Biochemist: The target is an AP2 domain-containing protein from Eubacteriales, with this sequence: MQKKNRESVHDRLHIVDGICVEWLKYRKKRSDSSSGFRGVYKTKRGKYRVTIGFKKMRYQLGTYDTFEEAIDARMKAEVVLHDRFLNAYEKWQEKEKQDPQWAKENPLFFNVHYENGQFDIETNM

The starting minibinder is: MKKFKNPETKEGFKKMYNYIDRMIKSLKKKAKSKEDKEELDVIKIALDEVKDEYPKGAGFQYILLSILEEFA

Structural biologist: All the structures, and the effect of each substitution, are computed predictions rather than measurements.

Biochemist: With the starting design as the template, what does Ile45Glu do?

Structural biologist: It underperforms in silico. Ile45, in the binder's second helix, rests against target Ile15, and the mutant cannot be placed reliably on the target. Trading a hydrophobic contact for a charge may be costly in this sequence context.

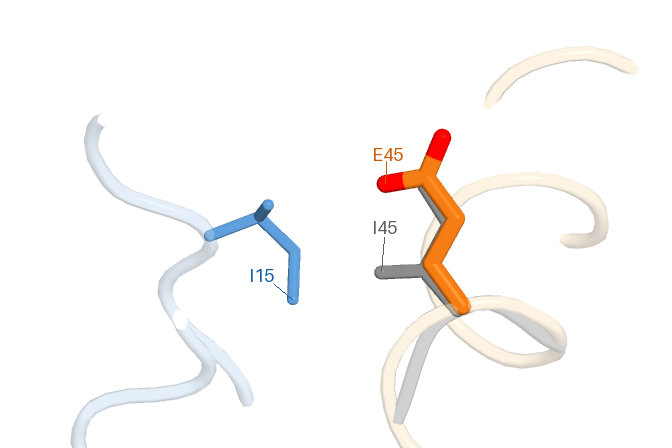
Ile45Glu overlaid on the template's pose near target Ile15, with the old side chain gray, the new one orange and target residues blue. Dashes in these pictures mark polar contacts in a single prediction; only those that persist from model to model count as bonds in the text.

Biochemist: What about Phe60Lys, in the third helix?

Structural biologist: That also underperforms. Phe60 lies against target Cys20, Glu22, Trp23 and Tyr26, whereas the mutant has no dependable predicted arrangement. A flexible, charged lysine probably suits this largely hydrophobic patch less than a ring does.

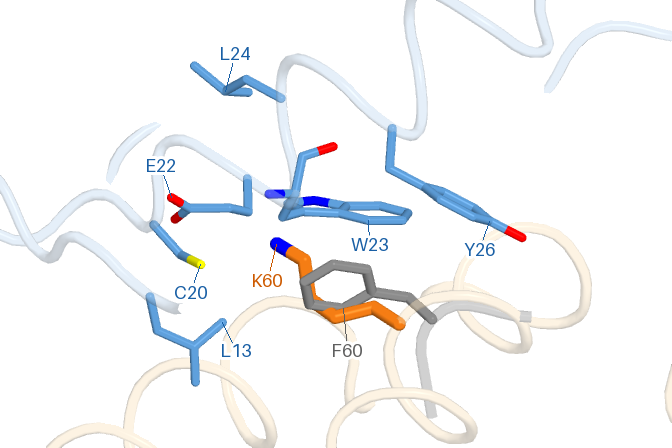
Phe60Lys overlaid on the template's pose, with target Cys20, Glu22, Trp23 and Tyr26.

Biochemist: And Ile63Tyr, in the same helix?

Structural biologist: It outperforms the template in silico and replaces it. Ile63 touches target Tyr26, while tyrosine hydrogen-bonds to the backbone of target Arg12. Binder Ala46 also gains contact with target Leu13. Tyrosine's reach and hydroxyl plausibly provide an anchor that isoleucine cannot.

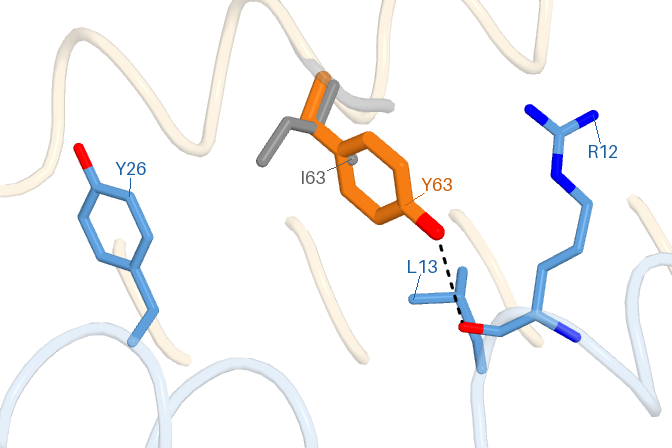
Ile63Tyr with target Arg12, Leu13 and Tyr26.

Biochemist: How does Lys56Val fare, in the loop between those helices?

Structural biologist: This mutant outperforms and becomes the template. The lysine lies against target Gly36 and Arg38; valine meets target Trp23, Arg27, Arg30 and Arg38. Removing a positive charge among arginines may help, as may the nonpolar contact with tryptophan.

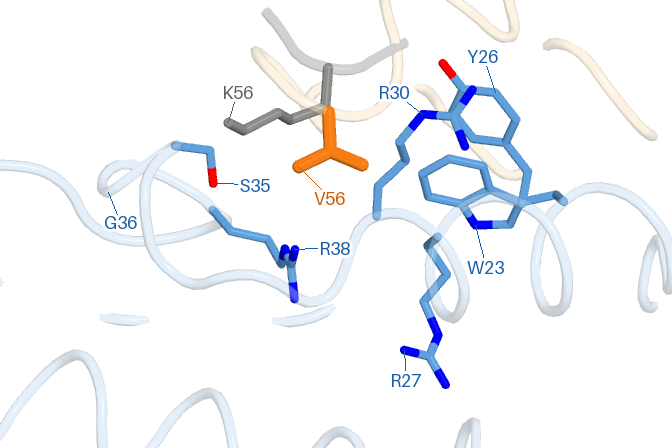
Lys56Val with target Trp23, Arg27, Arg30, Gly36 and Arg38.

Biochemist: What happens with Val42Leu/Ile45Glu/Pro55Asp?

Structural biologist: Together they outperform in silico, and all three carry forward. In the second helix, Leu42 keeps valine's contacts with target Val9, Leu13 and Ile15 and adds His10, while Glu45 still touches target Ile15. In the loop, Pro55 only grazes target Ser35, Phe37 and Arg38, whereas Asp55 sits against Gly39. Nearby, binder Glu53 gains contact with target Gly53 but loses a salt bridge to Arg74.

No single substitution can take the credit. Still, Ile45Glu, unfavorable alone in the starting design, is evidently tolerable in this company.

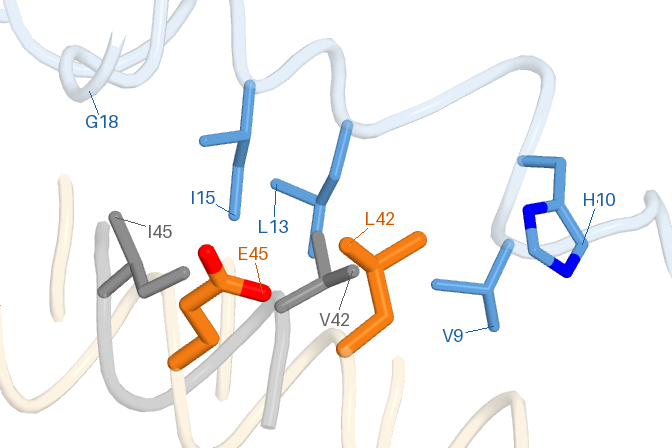
Val42Leu and Ile45Glu with target Val9, His10, Leu13 and Ile15.

Biochemist: What does Glu53Asp do in the loop?

Structural biologist: It underperforms, so Glu53 stays. Glutamate touches target Trp23 and Gly53 and forms a salt bridge with Arg58; aspartate retains only the Trp23 contact. The charge is unchanged, which suggests that the extra methylene is needed for reach.

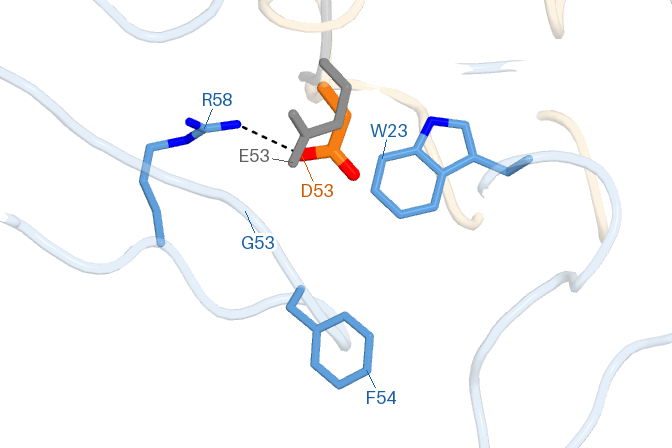
Glu53Asp with target Trp23, Gly53 and Arg58.

Biochemist: And Ala46Ile, in the second helix?

Structural biologist: The mutant underperforms in silico. Alanine fits against target Leu13 and Cys20. Isoleucine adds target Ile15, but binder Ile43, Glu45 and Glu49 lose their respective contacts with target Leu13, Ile15 and Ile19. The branched side chain may crowd a closely fitting helix.

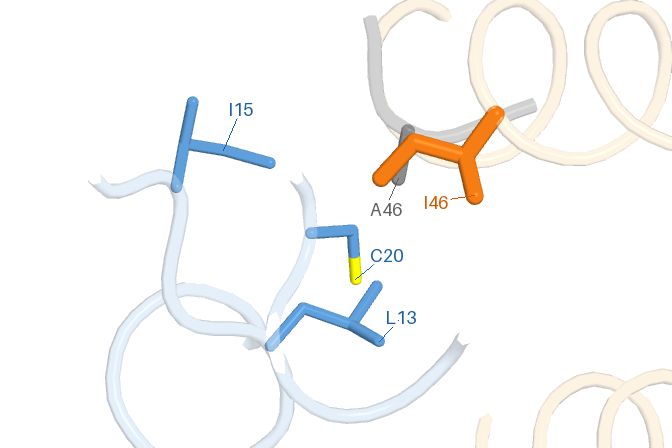
Ala46Ile with target Leu13, Ile15 and Cys20.

Biochemist: Earlier in that helix, what about Glu39Thr?

Structural biologist: It underperforms by a wide margin. Glu39 forms a salt bridge with target Arg6, hydrogen-bonds to Ser8 and the Val9 backbone, and leans on Val9. Threonine still touches Val9 and gains a hydrogen bond to target His10, but seems too short for the original polar network.

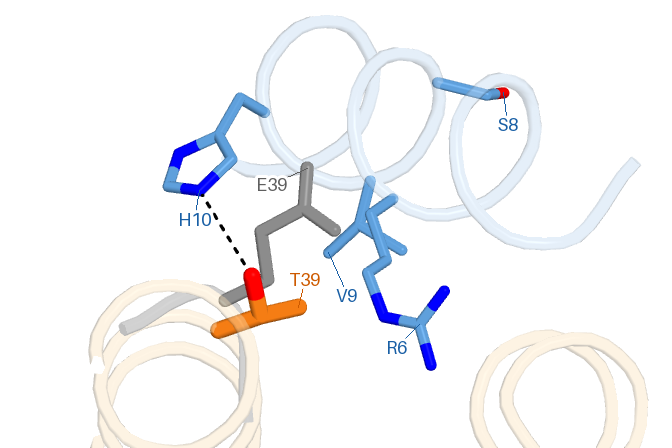
Glu39Thr with target Arg6, Ser8, Val9 and His10.

Biochemist: How does Glu39Gln compare?

Structural biologist: It roughly matches the template, which keeps Glu39. Glutamine gives up the links to target Arg6 and Ser8 but preserves both the Val9 contact and the hydrogen bond to its backbone. That bond therefore appears more important than the charge.

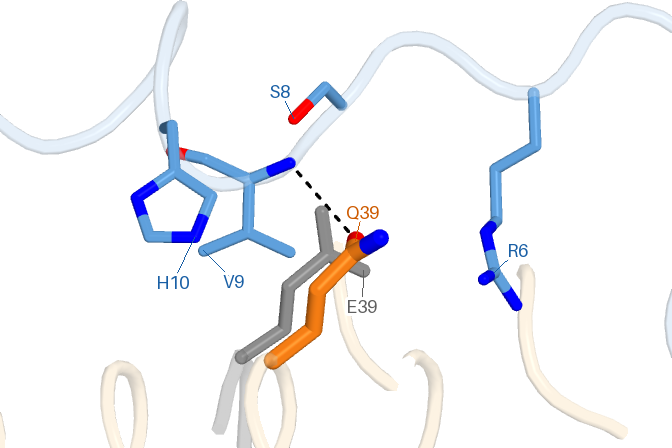
Glu39Gln with target Arg6, Ser8, Val9 and His10.

Biochemist: And Glu39His?

Structural biologist: That one greatly underperforms in silico. Histidine touches target Val9 but makes none of glutamate's polar contacts, and the binder's loop loses contacts too. As with threonine, the missing bond to the Val9 backbone is a likely cause.

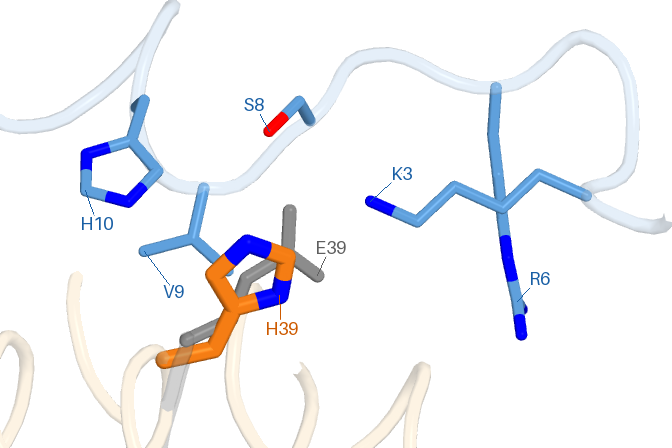
Glu39His with target Arg6, Ser8, Val9 and His10.

Biochemist: What comes of Glu35Asp/Tyr54Trp/Asp55Val?

Structural biologist: The combination underperforms and is dropped. In the second helix, Glu35Asp switches a salt bridge from target Lys3 to Lys4. In the loop, Tyr54 touches target Tyr41 while tryptophan finds no lasting partner, and Asp55Val exchanges target Gly39 for Phe37. The backbone of binder Asp52 also loses its hydrogen bond to target Arg58. A disturbed loop could be responsible, but the three effects cannot be separated.

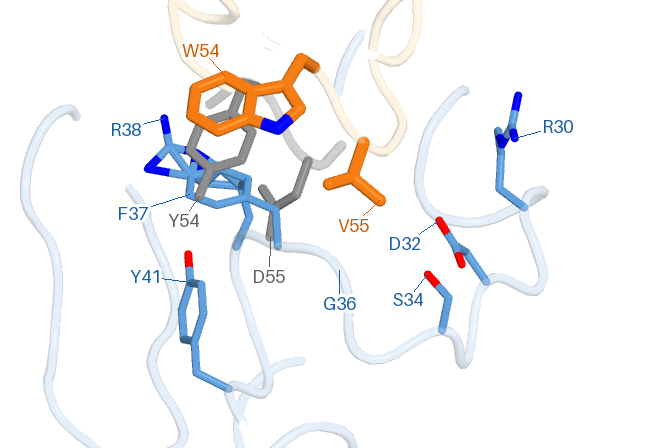
Tyr54Trp and Asp55Val with target Phe37, Arg38 and Tyr41.

Biochemist: What about Ile67Trp, in the third helix?

Structural biologist: It underperforms heavily. Both side chains contact target Arg12 and Leu13, but with tryptophan, binder Glu39 loses its bond to the target Val9 backbone, and binder Ile43 and Glu49 lose target Leu13 and Ile19, respectively. The bulky ring may displace the neighboring helix.

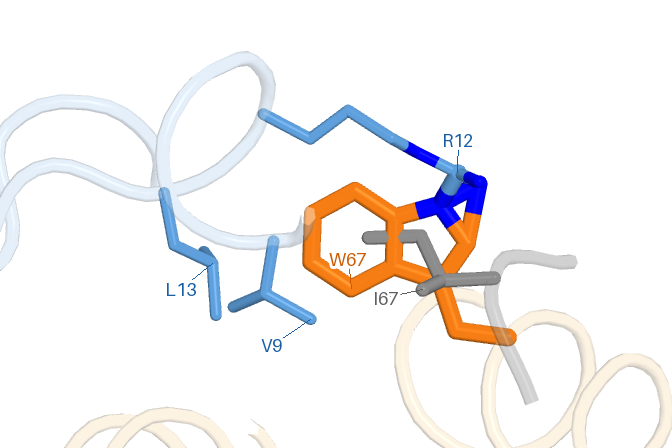
Ile67Trp with target Val9, Arg12 and Leu13.

Biochemist: And Val50His, late in the second helix?

Structural biologist: In silico it outperforms, giving a new template. Valine touches only target Trp23. Histidine keeps that contact, adds target Ile19 and Cys20, and hydrogen-bonds to the Cys20 backbone. A ring that can both pack and bond probably suits this spot. Elsewhere, binder Glu8 gains a salt bridge with target Lys28, while binder Tyr54 loosens from target Tyr41.

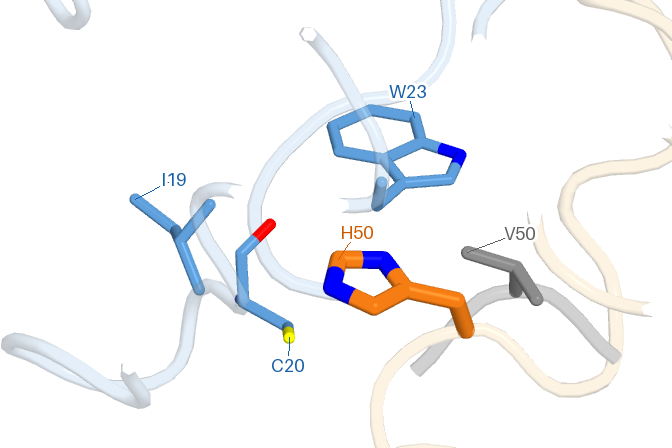
Val50His with target Ile19, Cys20 and Trp23.

Biochemist: What does Tyr54Val do in the loop?

Structural biologist: It underperforms by a large margin. Tyr54 now only brushes target Tyr41, and valine has no consistent partner, so direct contacts hardly explain the drop. Binder His50 loses its packing against target Cys20, and binder Val56 loses a backbone hydrogen bond with target Lys28, hinting that tyrosine supports the loop's shape.

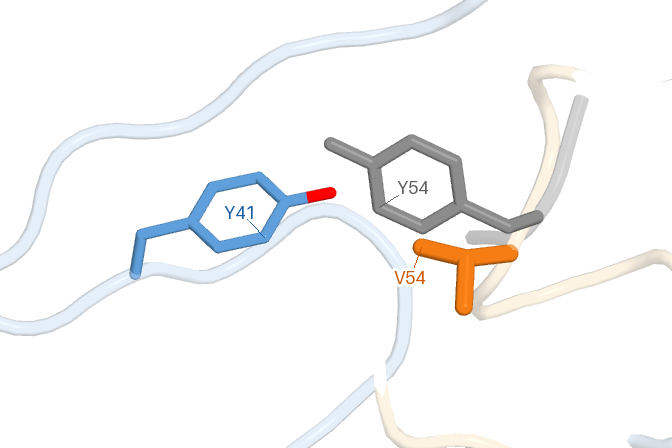
Tyr54Val with target Tyr41.

Biochemist: How about Asn18Ser/Glu49Gln/Tyr63Ile?

Structural biologist: This mutant strongly underperforms in silico. Position 18, in the first helix, has no regular target contact either way. Glu49, in the second, touches target Gly18 and pairs with target Lys56; glutamine instead bonds to the backbones of target Gly18 and Cys20 and touches Ile19 and Cys20. Tyr63 bonds to the target Arg12 backbone and contacts Arg12, Leu13, Glu22 and Tyr26, of which isoleucine keeps only Tyr26. Given the earlier gain from Ile63Tyr, reversing it probably contributes, though the other substitutions may too.

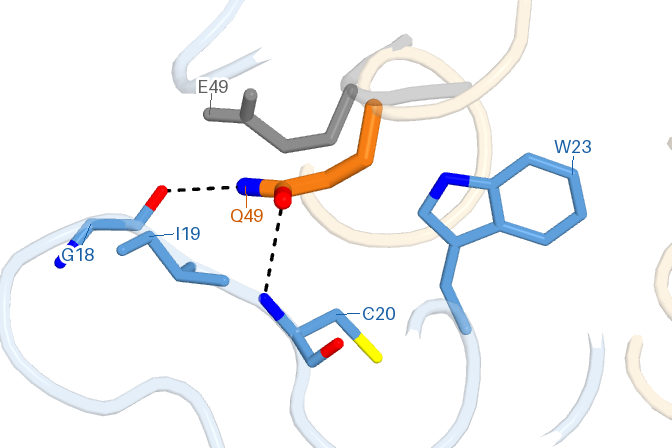
Glu49Gln, with the template binder overlaid on the new pose, beside target Gly18, Ile19, Cys20 and Trp23.

Biochemist: Back in the second helix, what about Glu39Ile?

Structural biologist: It underperforms severely. In this template, Glu39 pairs with target Lys4 and Arg6 and bonds to Ser8 and the Val9 backbone. The mutant yields no trustworthy placement, but isoleucine's side chain cannot hydrogen-bond, which fits the pattern at this position.

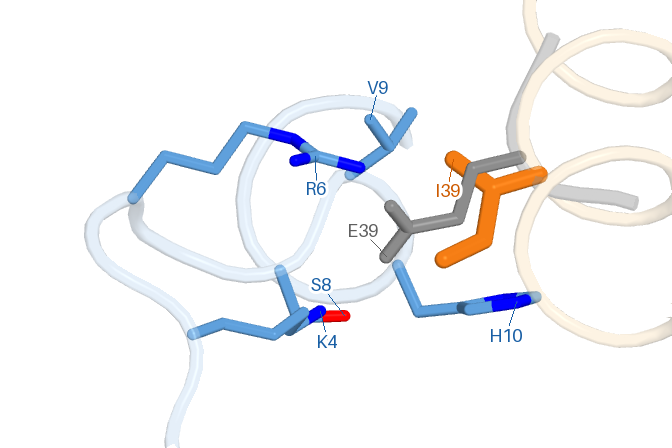
Glu39Ile overlaid on the template's pose, with target Lys4, Arg6, Ser8 and Val9.

Biochemist: And Glu45Ile/Phe60Tyr/Tyr63Ala?

Structural biologist: It greatly underperforms in silico, so the template stands. Glu45 normally touches target Ile15, Phe60 covers target Cys20, Glu22 and Trp23, and Tyr63 bonds to the target Arg12 backbone. The mutant's position is too uncertain to assign new contacts. Losing the ring and hydroxyl at 63 is a plausible cause, but it is not isolated here.

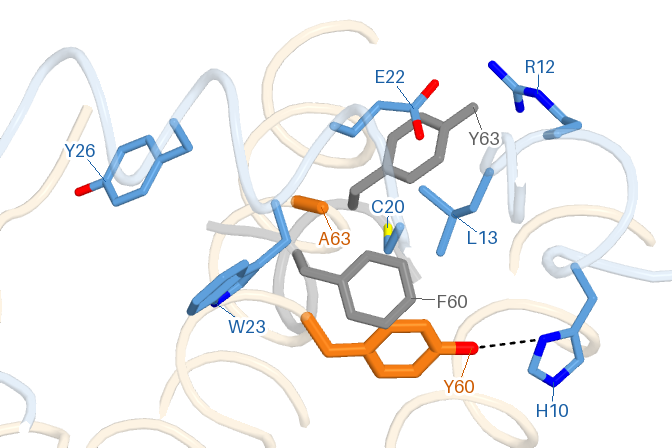
Phe60Tyr and Tyr63Ala with target Arg12, Leu13, Cys20, Glu22, Trp23 and Tyr26.

Biochemist: Which design is best overall?

Structural biologist: The template carrying Val42Leu/Ile45Glu/Val50His/Pro55Asp/Lys56Val/Ile63Tyr. It far outperforms the starting design in silico, and its interface is predicted with confidence. Its sequence is: MKKFKNPETKEGFKKMYNYIDRMIKSLKKKAKSKEDKEELDLIKEALDEHKDEYDVGAGFQYYLLSILEEFA

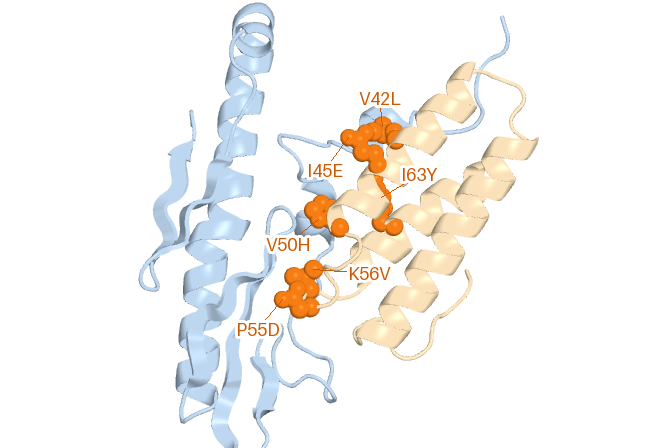
The whole final complex, with the target pale blue, the binder pale orange and side chains that differ from the start as orange spheres.

Biochemist: So what does this target want from a binder?

Structural biologist: The predictions favor a snug hydrophobic face anchored by hydrogen bonds to the target's backbone. The apparent anchors are glutamate or glutamine at binder position 39, histidine at 50 and tyrosine at 63, reaching target Val9, Cys20 and Arg12, respectively. Around them, binder Leu42, Ile43, Ala46, Phe60, Leu64, Ile67 and Phe71 cover target Val9, Leu13, Cys20 and Trp23.

In the binder's loop, they favor valine over lysine at 56, tyrosine at 54, and glutamate's full length at 53 for reaching target Arg58. Binder Asp55 also pairs with target Arg58 and Arg74, though its own contribution is untested.

They argue against side chains at 39 that cannot keep the backbone bond, lysine at 60, and added bulk at 46 or 67, where a larger residue keeps its own contacts while other binder residues lose some of theirs.